Researcher: Our target is the antitoxin component of a toxin-antitoxin system, a TIGR02293 family protein from Rhodovibrionaceae, and the chain we have may be only one domain of it. In such systems, the antitoxin keeps a partner toxin in check. The binder is a minibinder of 64 residues. Here are the two starting sequences.
Target: MALVLKADEYLAAQKAAEPSEHLPVVDLVRNGLPVSLVEEAAGRLGVSLQDLTSLGILAARTVAHSRKQGRFSPQQSDRVSRFFRVFQHGVDTFGSSDRARRWFERPTRALGGSRPVDLLDTDEGAGLVDDLLTRIDHGLAA
Starting binder: GLTPLERRMVAVAAEAAKSMKKERGLDPEEVERVIRGAAIFFAIVKNLNFSEEEFVREAKERIQ

Here is the predicted structure of the unmutated complex.
């Protein structure tokens, strides 16, 4: 029985946060995000629920239904969460929500002519958009 | 302390947790978990760096 961590195990434990510390947000998404939470988060990013419908992230009828239920479905919550993470990166890259929104809605050669917002229907597509934003950040710093 | 913006997020989290508590009969530990989920969600979405423990404490006070 080991009474103490080995040196390499000790260093790894200090560098990594426990994954279980994020379980509360996983559980929240699995139960469906409260509409008020999504509305507040969207406002912090400079967008409204109506903007999310204009961007194609949510259908207008989904918003109306979710307001009556108080919560989005788990699937819609995951979709919204994915959008928020990538959009926040876009706001940081371009300096405003308006500029980020225009970029997300514009067909882009780097993405094979796709609009960045249309790639957010999968984690793989979101990753490509996030990588492109990172490349733009690097070029802006250069 | 929390900024006015962060306090608004606390209020939203507290009301969401209160509603879930009533709907599902959550015990205090489960209520706190909902609040922590909301705090983490807001921190991720806006890249905010606030005290999670202060957020949770203030949200719990509002639920009283």
């Amino acid at each position: 029985m080991a009474l103490v961590l080995k040196a390499d195990e000790y260093l790894a434990a200090q560098k990594a946060a426990e994954p279980s510390e994020h379980l509360p947000v996983v559980d929240l998404v699995r139960n469906g995000l409260p509409v008020s939470l999504v509305e507040e988060a969207a406002g912090r990013l400079g967008v409204s629920l109506q903007d999310l419908t204009s961007l194609g992230i949510l259908a207008a009828r989904t918003v109306a239904h979710s307001r009556k239920q108080g919560r989005f479905s788990p699937q819609q919550s995951d979709r919204v969460s994915r959008f928020f993470r990538v959009f926040q990166h876009g706001v940081d890259t371009f300096g405003s929500s308006d500029r980020a929104r225009r970029w997300f809605e514009r067909p882009t050669r780097a993405l094979g002519g796709s609009r960045p917002v249309d790639l957010l229907d999968t984690d793989e597509g979101a990753g490509l958009v996030d990588d492109l934003l990172t490349r733009i950040d690097h070029g802006l710093a250069a | 302390g929390l900024t006015p913006l962060e306090r608004r997020m606390v209020a939203v989290a507290a009301e969401a947790a209160k509603s879930m508590k009533k709907e599902r009969g959550l015990d205090p530990e489960e209520v706190e978990r909902v609040i922590r989920g909301a705090a983490i969600f807001f921190a991720i979405v806006k890249n905010l760096n606030f005290s999670e423990e202060e957020f949770v404490r203030e949200a719990k006070e509002r639920i009283q």
What does the site look like?

Modeller: It is mostly helical and mixed in character. The target's L33, L37, A41, L45 and F84 form a greasy stretch, with P24, V25 and D27 to one side. Charged residues, including E40, R44, R71 and R85, lie among and around them, and a loop near the target's start, with L3 and L5, adds more greasy surface. The binder meets all this with two helices. Structures and outcomes alike are computed, the outcomes from interface scores, and no experiment has tested them. Whether any of these designs really binds is unknown.

Researcher: Then I'll call the best design so far the baseline and compare each round with it. The first round makes two changes in the binder's helix 2, R33Y and V45I. What's their predicted effect on binding?

Modeller: Positive: a plain predicted gain, so both changes are carried forward. The binder's R33 packs against the target's P24. Y33 keeps that contact, and adds packing and an H-bond to D27. I45 touches the same A41, L45 and F84 as V45 did. The new H-bond may well help, but the two changes came together, so neither can claim the gain.

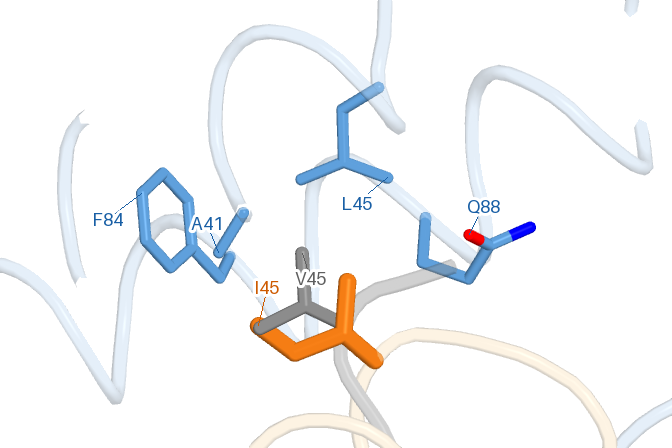
V45I on the binder, old side chain in gray and new one in orange, with the target's A41, L45, F84 and Q88 in blue. In every panel, a dashed line is a polar contact in that particular model; a bond that most other predictions lack is treated as absent in the text.

Researcher: Next is M20R in helix 1 with Y33F in helix 2. Would swapping the baseline for this variant improve our predicted hit?

Modeller: No, a setback is predicted, and the baseline stays. M20 sits at the edge, just reaching the target's P34 and R71. R20 gains an H-bond to the backbone of G32 but brings a positive charge near R71, which is also positive. F33 still packs on P24 and D27 and adds L23, yet it has no hydroxyl, so the H-bond to D27 goes. That loss is a likely contributor, though the pair can't be separated.

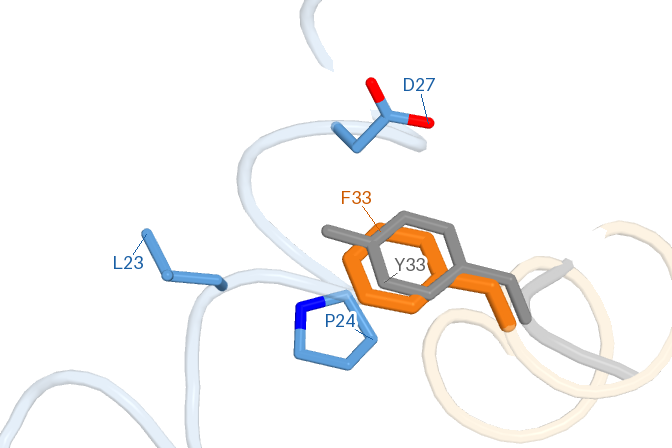
Y33F on the binder, with the target's L23, P24 and D27.

Researcher: R24Y near the end of helix 1, and I45P in helix 2. Do they hurt or help the modelled binding?

Modeller: They hurt, by a large predicted margin, so the baseline is unchanged. The binder's R24 has an H-bond to the target's N31 but sits close to the like-charged R71, while I45 packs on A41, L45 and F84. For the variant, the model finds no pose it can trust, so its new contacts can't be read. Proline tends to break helices, which makes I45P the likelier culprit, but that is an inference.

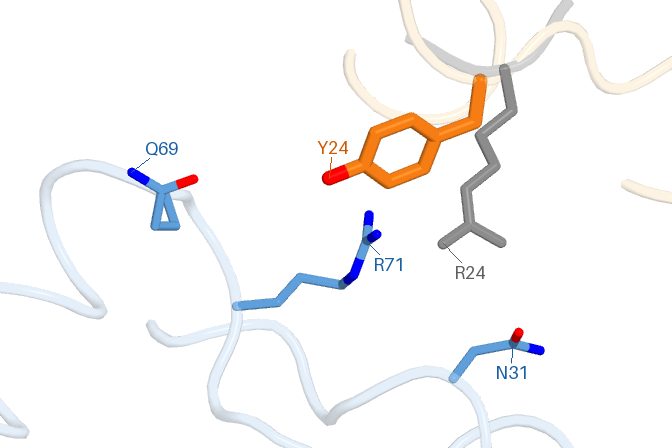
R24Y, with the variant laid onto the earlier design's pose, near the target's N31, Q69 and R71.

Researcher: E23Q in helix 1 and A38S in helix 2. Does this pair cost us anything in predicted binding?

Modeller: No cost; predicted binding holds at about the same level. With no gain either, the baseline stays. The binder's E23 makes a salt bridge with the target's R71, and the uncharged Q23 only grazes R71 and Q69. S38 still packs on L37, as A38 did. Elsewhere, I45 loses its contact with L45. Perhaps the salt bridge was worth little, but the contacts don't settle why the ranking holds.

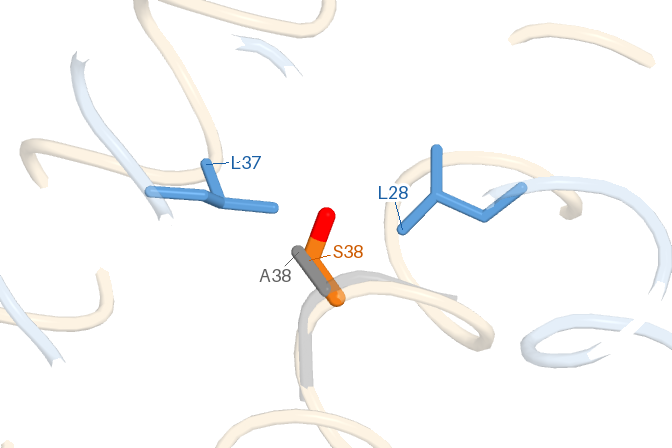
A38S on the binder, with the target's L28 and L37.

Researcher: Two changes in helix 2, F41L and I45V. Is the variant expected to lose or gain affinity relative to the baseline?

Modeller: It is expected to lose affinity, plainly, so neither change is kept. The binder's F41 reaches the target's L33, L37, A41 and F84, whereas L41 keeps only F84. V45 still touches A41, L45 and F84. New contacts from A16 to L37 and from R24 to N31 don't make up the difference. The smaller leucine probably fills the greasy stretch less well, though I45V may share the blame.

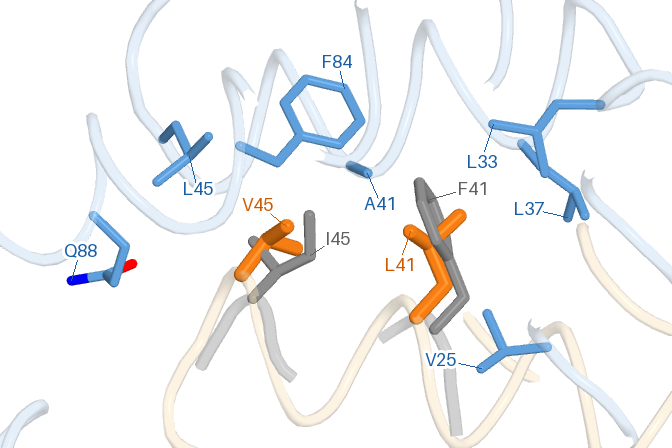
F41L and I45V on the binder, with the target's V25, L33, L37, A41, L45, F84 and Q88.

Researcher: G1S at the binder's first residue, with R24N in helix 1. How is predicted binding affected?

Modeller: Negatively, and by a lot; the baseline stands. G1 has no lasting contact with the target, so the eye goes to R24, with its H-bond to N31 and its awkward closeness to R71. Asparagine is shorter and uncharged, so it may not reach as far. The variant's pose is too uncertain to check that, and the contacts alone don't account for so large a drop.

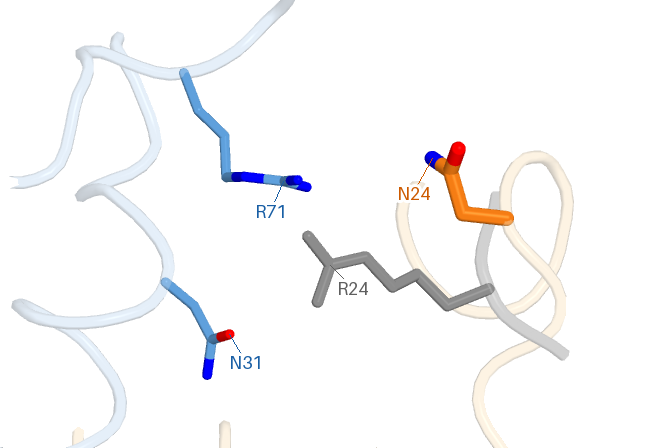
R24N, with the variant laid onto the earlier design's pose, near the target's N31 and R71.

Researcher: R24G in helix 1 and F42I in helix 2. The predicted effect?

Modeller: Negative, again by a wide predicted margin, and the baseline is kept. G24 has no side chain to replace R24's H-bond to N31. F42 packs on the target's L37, E40 and A41, and isoleucine swaps its flat ring for a smaller branched chain. Glycine also loosens helices, which may matter here. With no dependable pose, the damage can't be assigned to either change.

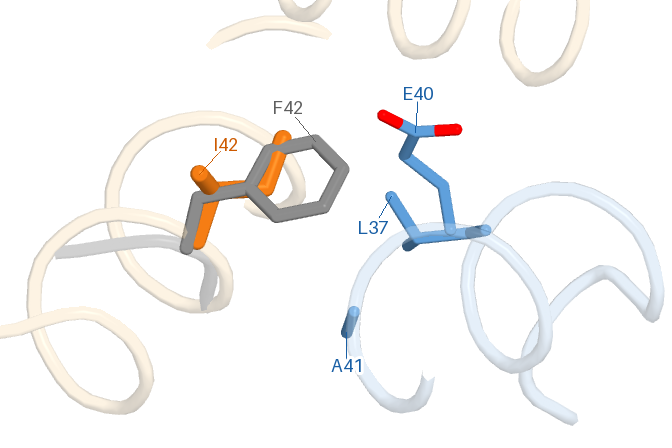
F42I on the binder, with the target's L37, E40 and A41.

Researcher: E23M in helix 1 and I40Q in helix 2. Would this variant improve our predicted hit over the baseline?

Modeller: Yes, a plain improvement is predicted, and both changes join the baseline. M23 gives up E23's salt bridge with R71 and finds no steady contact of its own. The binder's I40 packs on the target's P24 and V25. Q40 keeps both, adds H22, and its side chain H-bonds to the backbone of E21 and V25. Those polar contacts are the likelier source of the gain, although the changes weren't tested apart.

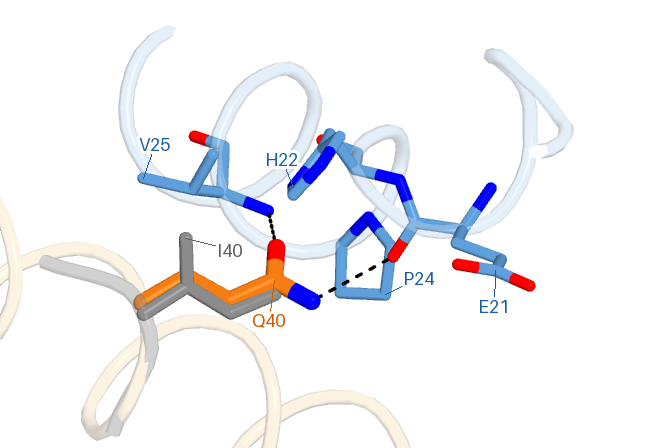
I40Q on the binder, with the target's E21, H22, P24 and V25.

Researcher: V12I in helix 1 and Q40V in helix 2. Do they hurt or help in the model?

Modeller: They hurt badly, by prediction, and the baseline doesn't move. The binder's V12 packs on the target's S36, L37 and E40, and Q40 has the contacts just described. Valine can't make Q40's side-chain H-bonds, a probable part of the loss. Isoleucine is also bulkier than valine at position 12. The model offers no reliable pose to show which matters more.

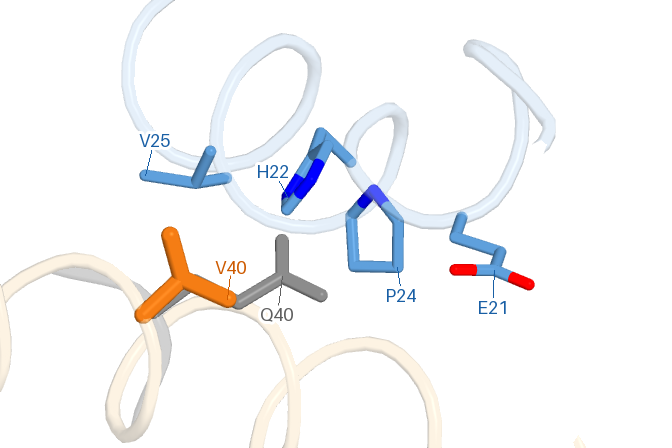
Q40V, with the variant laid onto the earlier design's pose, near the target's E21, H22, P24 and V25.

Researcher: Q40I and I45V, both in helix 2. Does this cost us anything in predicted binding?

Modeller: Yes, some binding is lost in the prediction, so the baseline holds. I40 still packs on H22, P24 and V25 but has no H-bonds to the backbone of E21 and V25. V45 touches L45 and F84, where I45 touched A41, R44 and L45. F41 gains V25, R8 ends up close to the like-charged R44, and K46 lets go of Q88. The missing H-bonds are a reasonable explanation, with I45V a possible partner in the loss.

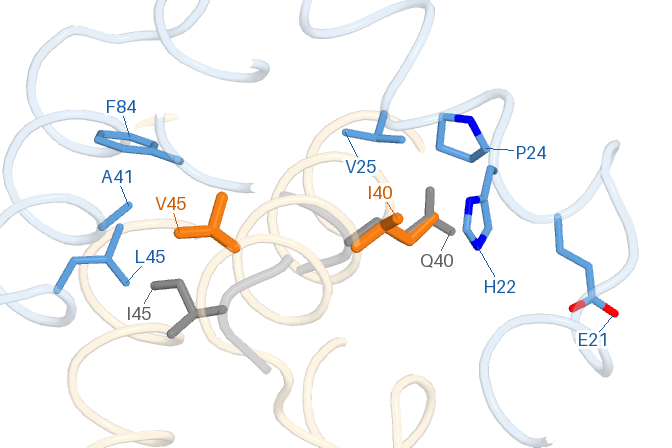
Q40I and I45V on the binder, with the target's E21, H22, P24, V25, A41, L45 and F84.

Researcher: Neighbours in helix 2 this time, Q40E and F41W. Is the variant expected to lose or gain affinity?

Modeller: To lose it, heavily, so the baseline remains. F41 now packs on the target's L33, L37, V38, A41 and F84. Tryptophan is larger and may not fit among them, and glutamate brings a negative charge where a neutral glutamine had been H-bonding to the backbone. Either could do harm. The predicted pose is too unsure to choose between them.

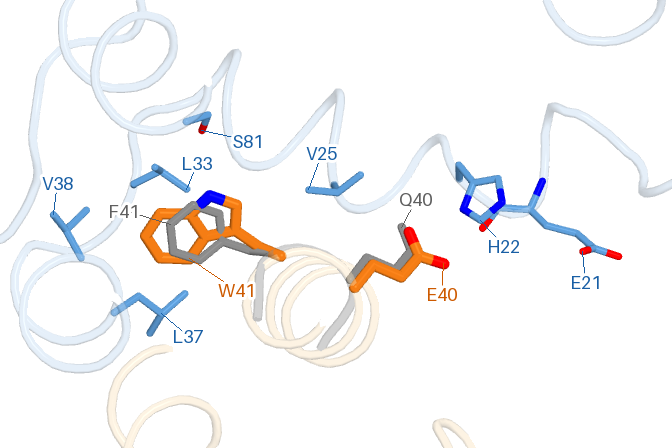
F41W and Q40E, with the variant laid onto the earlier design's pose, near the target's E21, H22, V25, L33, L37, V38 and S81.

Researcher: F42I again, now with K46R, near the end of helix 2. How is binding affected in the model?

Modeller: Negatively, by a plain margin, and the baseline stays. This time the pose is readable. I42 keeps only L37 of the three residues F42 packed on, losing E40 and A41. R46 leaves Q88 and forms a salt bridge with the target's D92. F41 swaps A41 for S81. The new salt bridge evidently doesn't outweigh the rest, and the smaller side chain at 42 probably contributes.

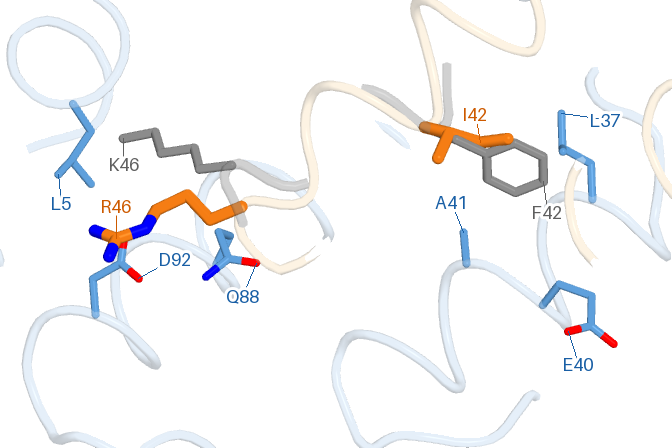
K46R and F42I on the binder, with the target's L5, L37, E40, A41, Q88 and D92.

Researcher: G37M and K46S, both in helix 2. The predicted effect?

Modeller: Negative, and strongly so; the baseline is untouched. The binder's G37 lies close to the target's P24, V25 and L28 without really packing on them. Methionine puts a long side chain into that narrow space, so crowding is the likely problem. S46 is too short to replace K46's contact with Q88, but without a firm pose its share is unknown.

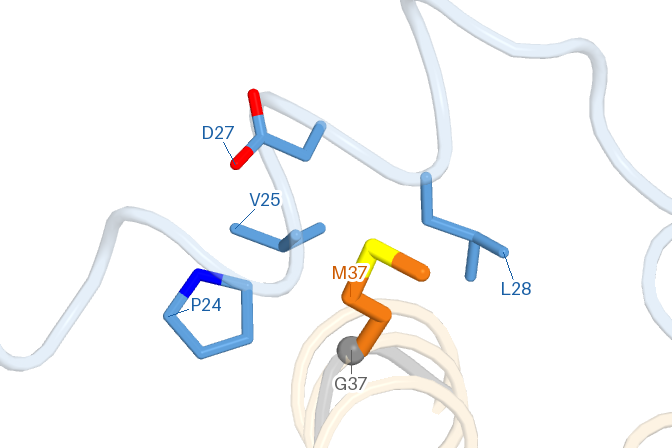
G37M, with the variant laid onto the earlier design's pose, near the target's P24, V25, D27 and L28.

Researcher: Y33R and Q40I in helix 2. Would this variant improve our predicted hit?

Modeller: No, a plain setback is predicted, and the baseline is kept. R33 packs on P24 and trades Y33's H-bond to D27 for a salt bridge with it. I40 keeps H22, P24 and V25 but again drops the H-bonds to the backbone of E21 and V25. F41 gains V25, I45 trades R44 for F84, and K46 loses Q88. The lost H-bonds at position 40 fit the result, but Y33R may contribute too.

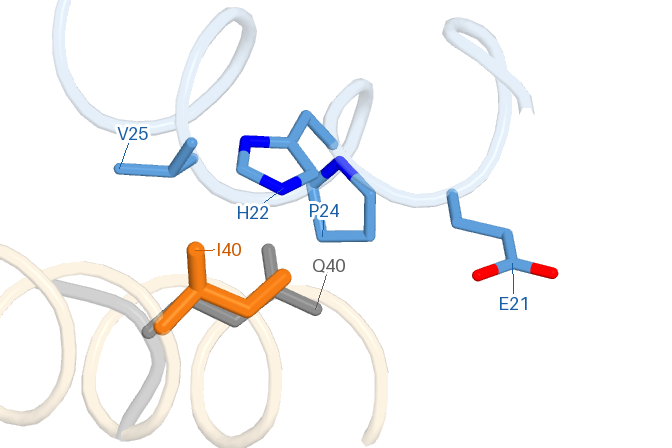
Q40I on the binder, with the target's E21, H22, P24 and V25.

Researcher: R8Y in helix 1 and R36Y in helix 2. Do they hurt or help the modelled binding?

Modeller: They hurt, with a large predicted loss, so the baseline is unchanged. The binder's R8 packs on the target's E40 and forms a salt bridge with it, and R36 packs on P24. Tyrosine carries no positive charge, so R8Y gives up that salt bridge, a plausible reason for at least part of the drop. No trustworthy pose emerges to show what R36Y does.

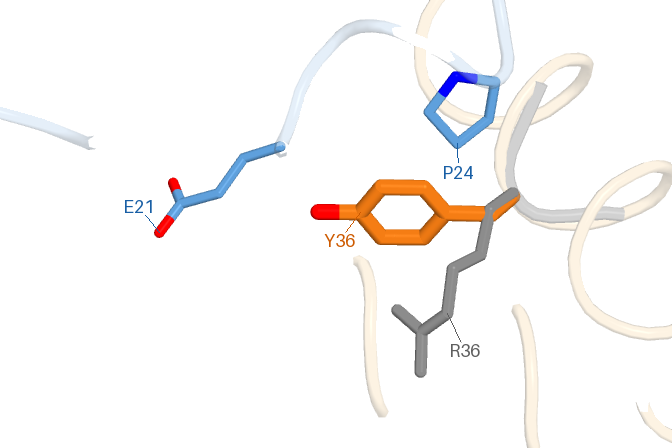
R36Y, with the variant laid onto the earlier design's pose, near the target's E21 and P24.

Researcher: L5E in helix 1 and I44D in helix 2. Does the pair cost us predicted binding?

Modeller: Yes, a great deal, and the baseline stays as it is. The binder's L5 packs on the target's R44, and I44 sits at the fringe near R85. Both changes put a negative charge near a positive one, which sounds favorable on paper. The model still can't place the variant with confidence, and these contacts don't explain why.

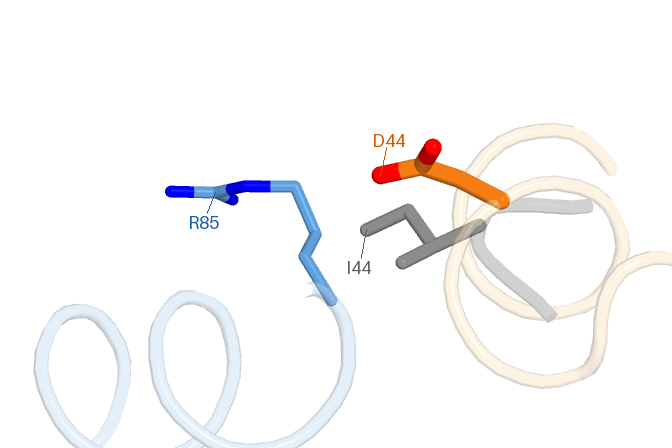
I44D, with the variant laid onto the earlier design's pose, near the target's R85.

Researcher: L5E once more, now with A16Y, also in helix 1. Is affinity expected to fall or rise?

Modeller: Neither; the prediction is about level, so the baseline isn't replaced. E5 still packs on R44. A16 touches only P34, while Y16 packs on L28, P34 and L37 and H-bonds to R71. F41 also picks up L28, but R8 no longer packs on E40 and A38 leaves L37. Gains and losses may roughly cancel. L5E looks tolerable in this pairing, which casts more suspicion on I44D in the round before.

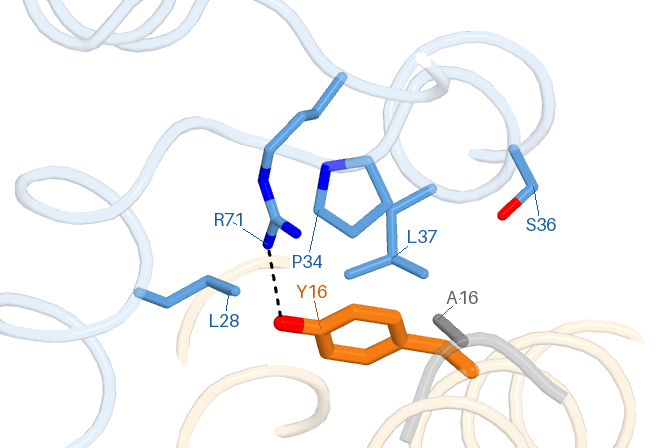
A16Y on the binder, with the target's L28, P34, S36, L37 and R71.

Researcher: F41Y in helix 2 and L48V in the loop after it. How is predicted binding affected?

Modeller: Negatively, and severely, so the baseline stands. F41 is surrounded by the target's L33, L37, V38, A41 and F84. Tyrosine is nearly the same shape but adds a polar hydroxyl, which probably sits poorly among greasy side chains. L48 is only marginally near R44, so it looks the less likely cause, but the uncertain pose leaves that open.

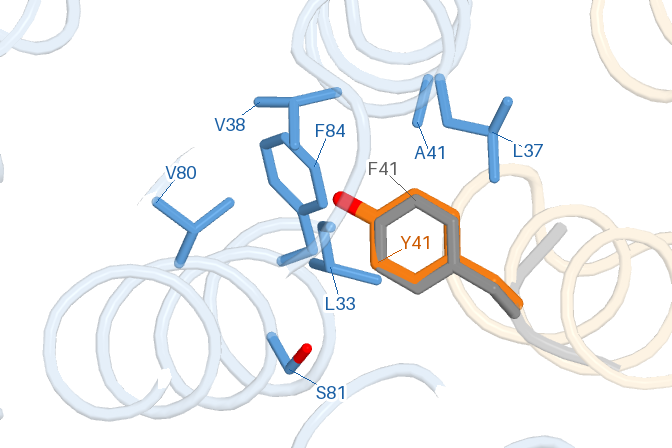
F41Y, with the variant laid onto the earlier design's pose, near the target's L33, L37, V38, A41, V80, S81 and F84.

Researcher: R24Y returns, this time with K46T. What's the predicted effect?

Modeller: Positive: a plain predicted gain, and both changes enter the baseline. R24 had only its uneasy closeness to the like-charged R71. Y24 packs on the target's L3 and R71 and H-bonds to R71. T46 packs on R44 where K46 packed on Q88. M20 now reaches L3 and E29 reaches L11, while M9 and I45 let go of R44. Replacing a repelling charge with an aromatic, H-bonding side chain probably helps, though K46T may share the credit.

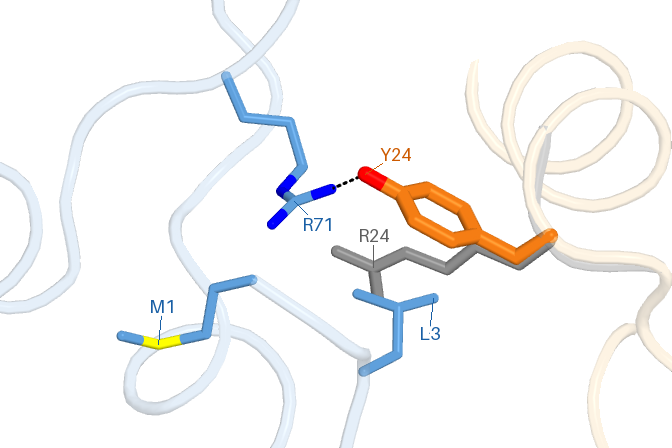
R24Y, with the old binder laid onto the new pose, near the target's M1, L3 and R71.

Researcher: Which design leads overall, and how does it compare with the start?

Modeller: This last baseline does. It carries R33Y, V45I, E23M, I40Q, R24Y and K46T, and it is predicted to be far better than the starting design, with a confidently modelled interface.
Best binder: GLTPLERRMVAVAAEAAKSMKKMYGLDPEEVEYVIRGAAQFFAIITNLNFSEEEFVREAKERIQ

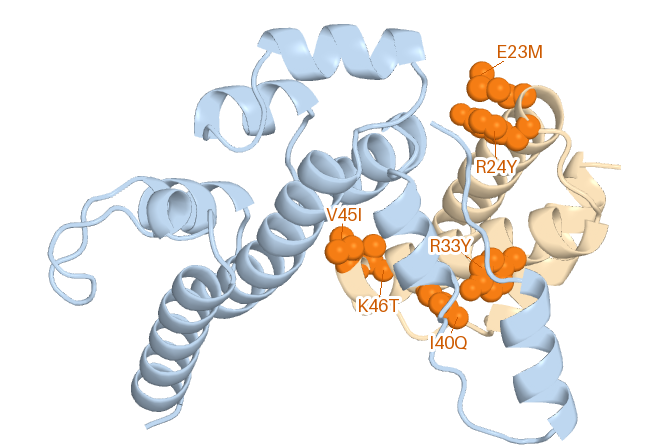
The whole final complex, target in pale blue and binder in pale orange, with the side chains that differ from the start as orange spheres.

Researcher: So what does this target want from a binder?

Modeller: At its core, the predictions favor a large, purely greasy aromatic. F41 fills the stretch around the target's L33, L37, A41 and F84, and every round that replaced it, with leucine, tryptophan or tyrosine, came out worse. F42 beside it covers L37, E40 and A41, and isoleucine there fell short in both its rounds. Position 45 seems to suit isoleucine, against L45 and F84: valine appeared only in losing rounds after it was replaced, and proline in a badly losing one.

Around P24, the target seems to want side chains that pack and H-bond at once. Y33 does this with P24 and D27, and neither phenylalanine nor arginine matched it. Q40 packs on P24 and V25 and H-bonds to the backbone of V25. Isoleucine, valine and glutamate there all came in losing pairs.

Near R71, avoid adding positive charge. Y24 packs on L3 and R71 and H-bonds to R71, but its success depended on company, since the same tyrosine failed alongside I45P. A salt bridge to R71 from position 23 seems dispensable. R8's salt bridge with E40 looks worth keeping, though it was tested only together with R36Y.

Elsewhere, the predictions favor leaving G37 small and I44 uncharged, each on the evidence of a single paired round. Positions 5, 16 and 38 look more forgiving. At 46, threonine was in a winning pair, while arginine and serine were in losing ones. Nearly all of this rests on changes made two at a time, so the firmest lessons are those where several different partners gave the same answer, above all to keep F41.